Interviewer: The binder, a nanobody, covers a largely helical patch and an adjoining loop on a DUF3349 domain-containing protein from Myxococcaceae.

The target is: MNSPSYLVNTVALINRAFPGGLSEADYLPLLVVLYPHMSNRNLAEVVSHVTRRDYAFVLNDVYAVGGGAELDPSAVAIVRAQLVAVGLDEWSKAD

The starting binder is: QVQLVESGGGLVQAGGSLRLSCAASGFTISDYIMAWYRQAPGKQRELVAAIFVDGRTDYADFVKGRFTISRGNAKNTVYLQMNSLSVEDTAVYYCATGSPRNRSGKFDYWGQGTQVTVSS

How do they meet?

Designer: Numbering sequentially along each chain, without an antibody scheme, binder I33, F52 and F107 gather around target A56, F57 and N60, while binder D58 and D61 pair with target R41. All structures and binding outcomes here are computed, and none is confirmed by measurement. Each trial alters the best design so far, the template.

Interviewer: Briefly, D58E with S99D, and binding?

Designer: No real effect is predicted, so the template stays. The longer E58 in CDR2 keeps the salt bridge to target R41 and hydrogen bond to Y55. Binder position 99 still only grazes target F57.

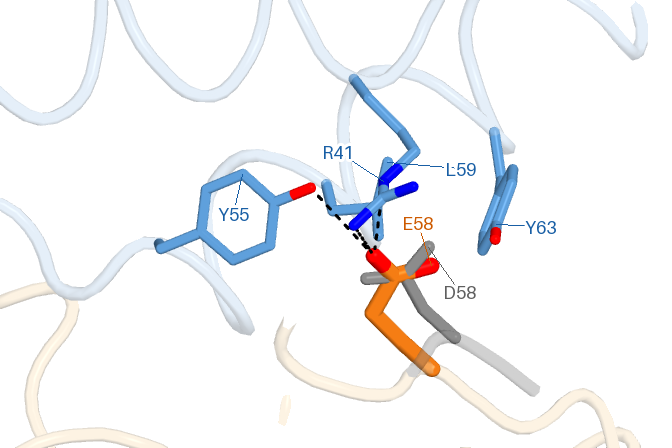
D58E beside target R41, Y55 and L59, with the old side chain gray, the new orange and target residues blue. Each close-up shows one of several predicted models, with close polar atoms joined by dashes; a bond that most other predictions lack is treated as absent in the text.

Interviewer: Rate F52M with D58M.

Designer: Neutral, most likely, by prediction, and not kept. Binder M52 covers target A56, L59, N60 and Y63 as the ring does. Binder M58 gives up the acid's polar bonds but adds packing against target A56, which may compensate.

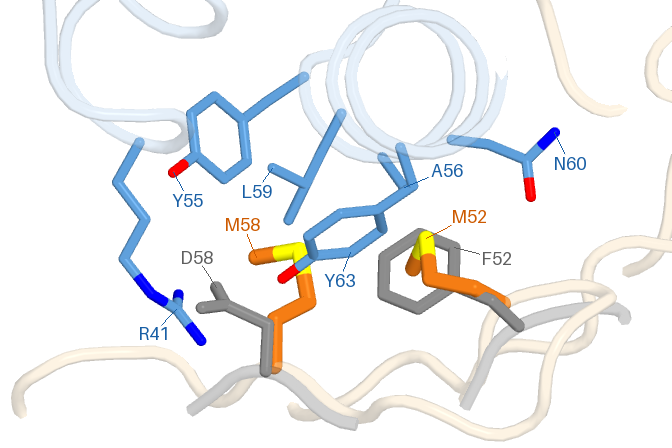
F52M and D58M among target R41, Y55, A56, L59, N60 and Y63.

Interviewer: Does I33Y with S99W weaken binding?

Designer: Yes, predicted binding falls sharply. Binder I33, in CDR1, nestles against target F57 and N60, and position 99 also borders that F57. Large rings may crowd this spot, but the variant has no reliable pose to inspect.

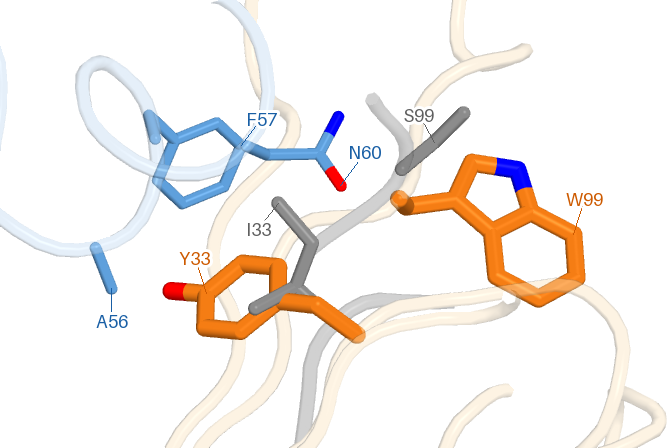
I33Y and S99W laid onto the template's pose, near target A56, F57 and N60.

Interviewer: What happens if we go with G98L?

Designer: Modelled binding gets much weaker. Binder G98, in CDR3, just brushes target F57, and with leucine the complex becomes uncertain. There may be no room for a side chain, or the loop may need glycine's flexibility.

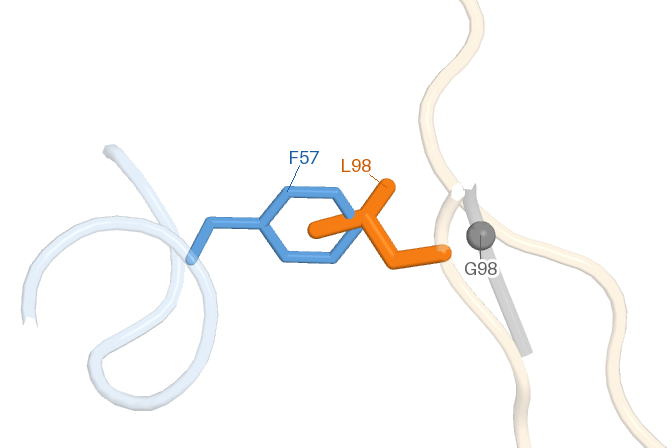
G98L laid onto the template's pose, beside target F57.

Interviewer: In brief, G98M with F107W?

Designer: It impairs predicted binding. Binder F107 lies against target D54, A56 and F57 in the template, but the variant cannot be placed confidently. Added bulk at either position could be responsible.

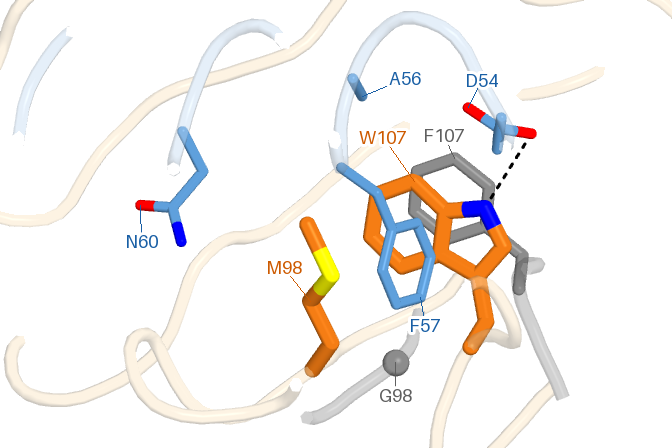
F107W and G98M near target D54, A56, F57 and N60.

Interviewer: How do you rate I29V with S99D?

Designer: Beneficial, the prediction says, and both enter the template. The contacts don't explain it: binder position 29 has no consistent target contact before or after, and D99 skims target F57 as serine does. Neither change can take sole credit.

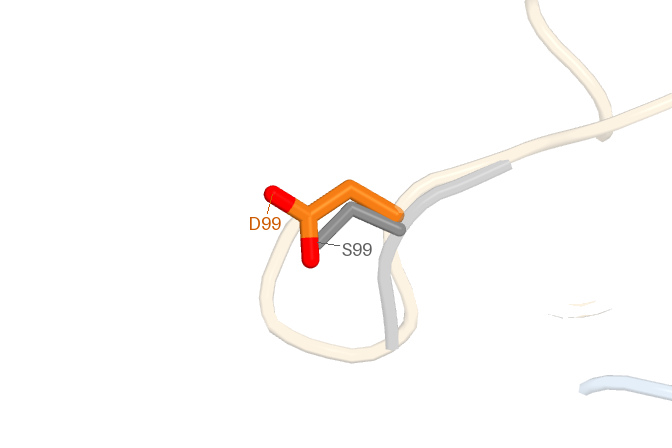
S99D on the binder, with no target residue near enough to draw.

Interviewer: Does I33E weaken binding?

Designer: Yes, severely, as modelled. The binder adopts a different pose, with E33 hydrogen-bonding to target S39 and N42 instead of resting on target F57 and N60. Burying a charge against that aromatic ring is probably too costly.

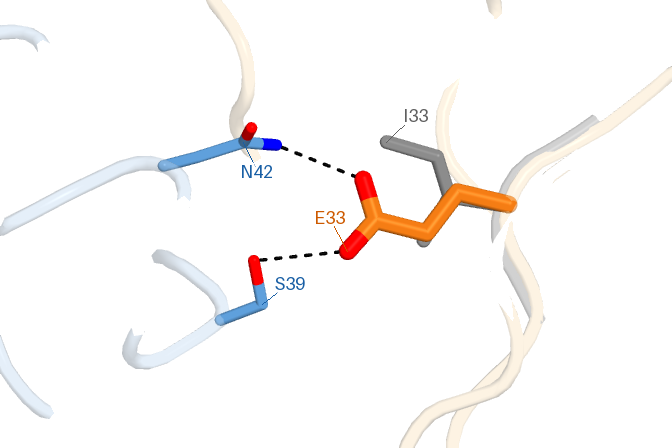
I33E near target S39 and N42, with the old binder laid onto the new pose.

Interviewer: What happens with R56V and D58I?

Designer: Predicted binding is roughly unchanged, and the template stays. Binder V56 still leans on target Y63. Binder I58 loses the bonds to target R41 and Y55 but sits against A56 and L59, again suggesting that nonpolar contact can replace the acid.

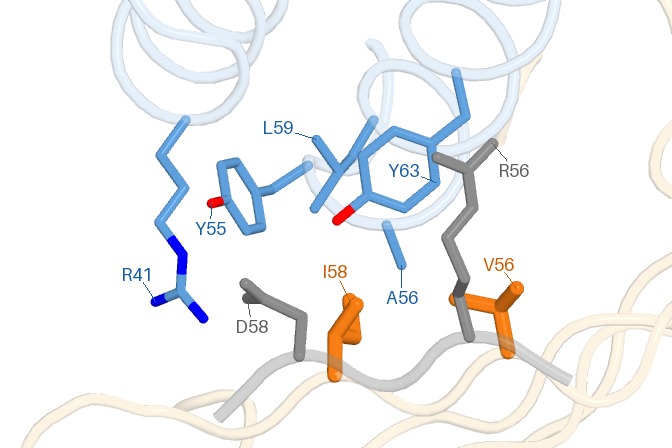
D58I and R56V beside target R41, Y55, A56, L59 and Y63.

Interviewer: Briefly, Y59R with D99Y?

Designer: It improves computed binding, and both are carried forward. Binder position 59 goes from a backbone hydrogen bond with target R41 to a glancing touch, and Y99 remains at the edge of target F57. Binder V53 gains a backbone hydrogen bond to target N60, so the benefit may be indirect, but its source is unclear.

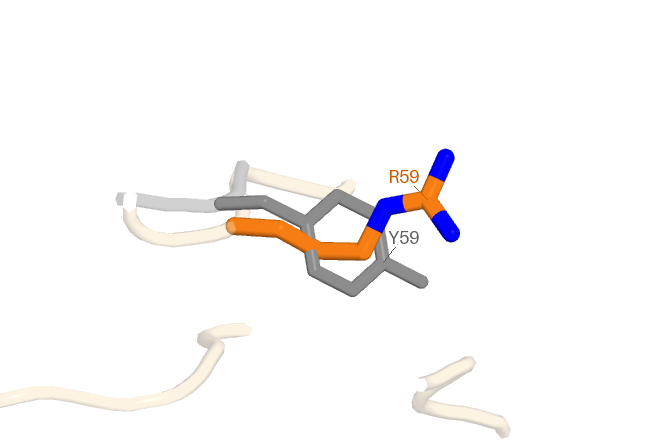
Y59R on the binder, with no target residue within drawing range.

Interviewer: Rate F107Y.

Designer: Most likely neutral in the model, so phenylalanine stays. Tyrosine holds target D54 and F57 but leaves A56. Binder R101 and K106 gain salt bridges to target D61 and D54 respectively, while binder Y37 and V53 lose hydrogen bonds. These shifts may cancel.

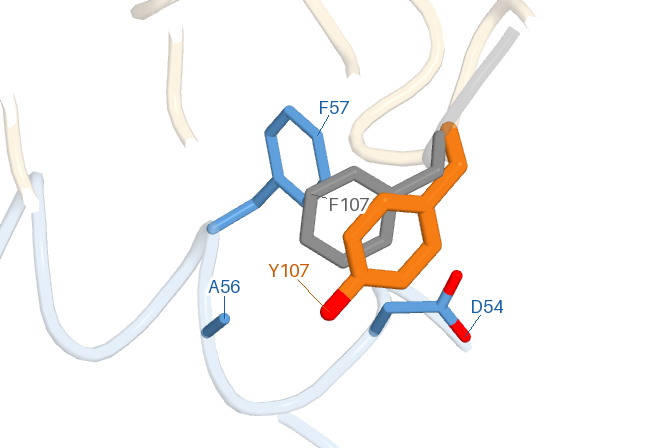
F107Y beside target D54, A56 and F57.

Interviewer: Does V53I with R101F weaken binding?

Designer: Yes, it is expected to. Binder I53 loses the backbone bond to target N60. Binder R101 spans target L28 and D61, whereas phenylalanine reaches only the aspartate and cannot complement its charge. Either loss could matter.

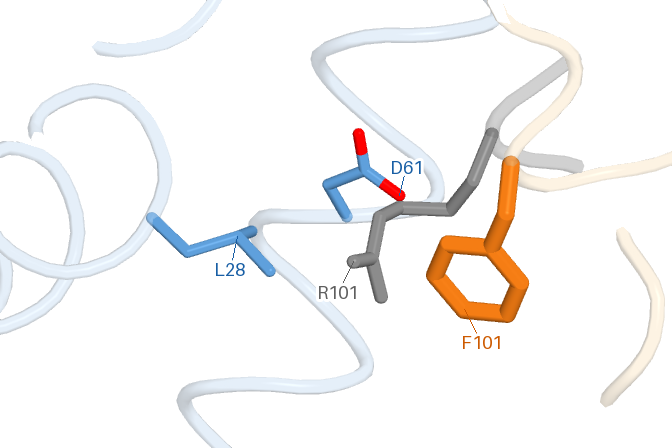
R101F beside target L28 and D61.

Interviewer: What happens if we take R56W with Y99M?

Designer: Predicted binding gets far weaker, and no dependable pose emerges. Tryptophan may fit poorly beside target Y63, where arginine and valine are both accommodated, but losing the binder's Y99 ring could also contribute.

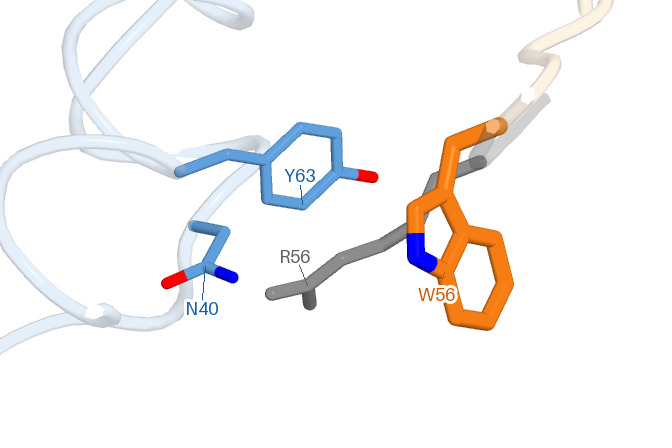
R56W near target N40 and Y63.

Interviewer: In short, R101S and binding?

Designer: It impairs it, by prediction. Serine is too short to reach target L28 and scarcely meets target D61, and binder V53 loses its backbone bond too. Made alone, this change suggests that arginine's reach, and probably its charge, are useful.

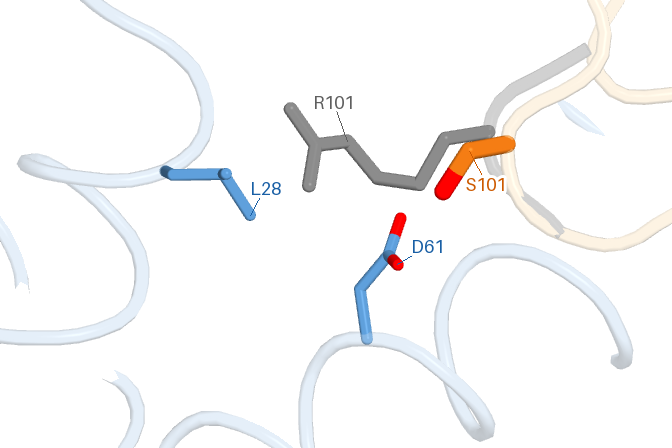
R101S beside target L28 and D61.

Interviewer: How would you rate V53P?

Designer: Beneficial, as computed, and it joins the template. Proline retains only a light touch on target N60, so that backbone hydrogen bond appears dispensable. Binder K106 now settles against target D54. Proline may stiffen CDR2 in a suitable shape, though that is inference.

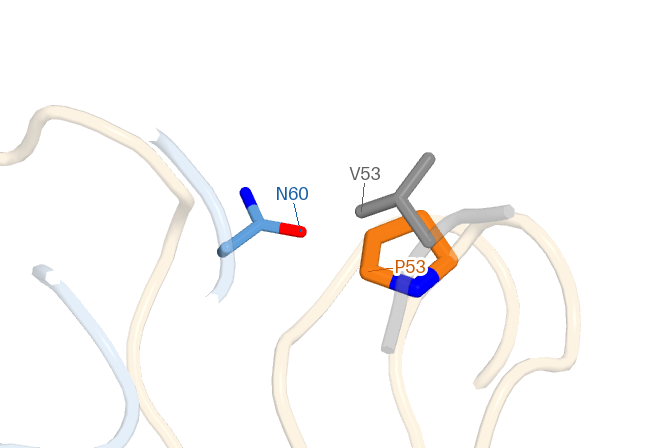
V53P beside target N60.

Interviewer: Does F107L weaken binding?

Designer: Yes, in the model it does. Leucine preserves the backbone hydrogen bond to target D54 but loses the packing against D54, A56 and F57. Since tyrosine is tolerated, this surface seems to prefer a flat aromatic ring.

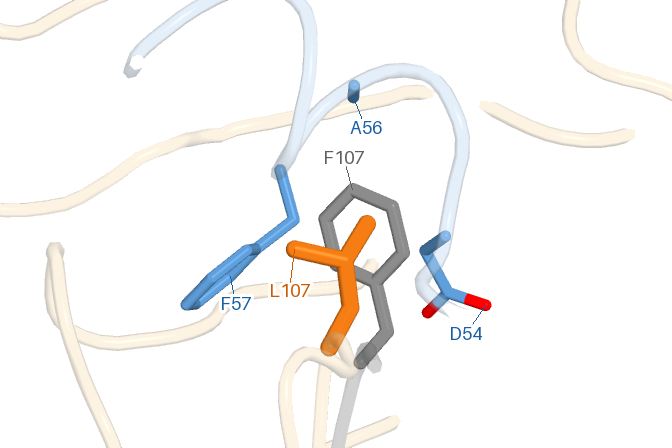
F107L beside target D54, A56 and F57.

Interviewer: What happens with I33T and K106I?

Designer: Predicted binding drops steeply. The smaller, more polar T33 leaves target F57 and only brushes A56 and N60. Binder I106 lets go of target D54 and removes a positive charge near that acid. Their effects cannot be separated.

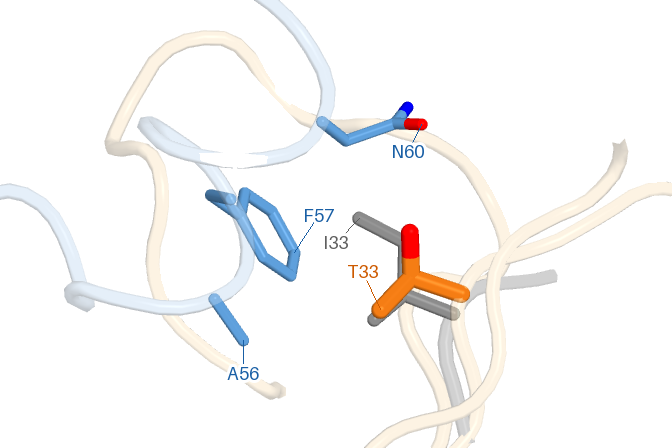
I33T near target A56, F57 and N60.

Interviewer: Which design ranks best overall?

Designer: The one carrying I29V, V53P, Y59R and S99Y. Its predicted binding is far better than the start's, and its interface is confidently modelled.

Its sequence is: QVQLVESGGGLVQAGGSLRLSCAASGFTVSDYIMAWYRQAPGKQRELVAAIFPDGRTDRADFVKGRFTISRGNAKNTVYLQMNSLSVEDTAVYYCATGYPRNRSGKFDYWGQGTQVTVSS

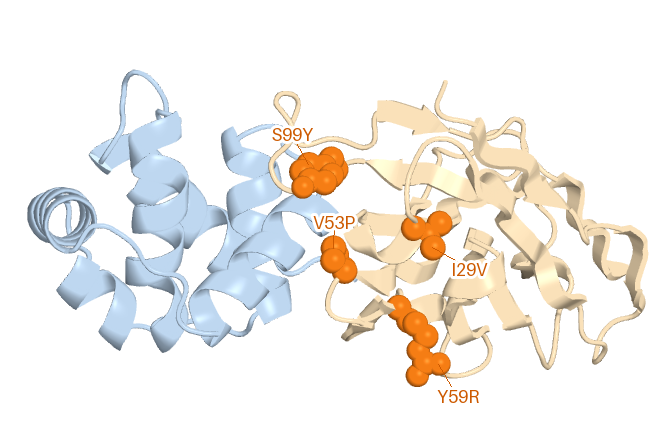
The whole final complex, target pale blue and binder pale orange, with side chains that differ from the start as orange spheres.

Interviewer: What does this target want from a binder?

Designer: The predictions favor a closely fitted nonpolar core: binder I33 on target F57 and N60, phenylalanine or tyrosine at binder 107 over target D54 and F57, and phenylalanine or methionine at binder 52 across target A56, L59 and Y63.

Around that core, they favor binder R101 reaching target L28 and forming a salt bridge with target D61. The backbones of binder G105 and F107 bond to target D54, while target R41 meets binder D58, D61 and, in this design, the backbone of R59. Binder position 58 appears to accept acidic or nonpolar side chains. The gains come from positions with little side-chain contact, such as binder P53, so residues that may shape the loops deserve attention.

The predictions argue against a charge at binder 33, bulk in place of G98, leucine at 107 and a short side chain at 101. Tyrosine or threonine at 33 and tryptophan at 56, 99 or 107 on the binder are also suspect, though that evidence comes only from paired changes.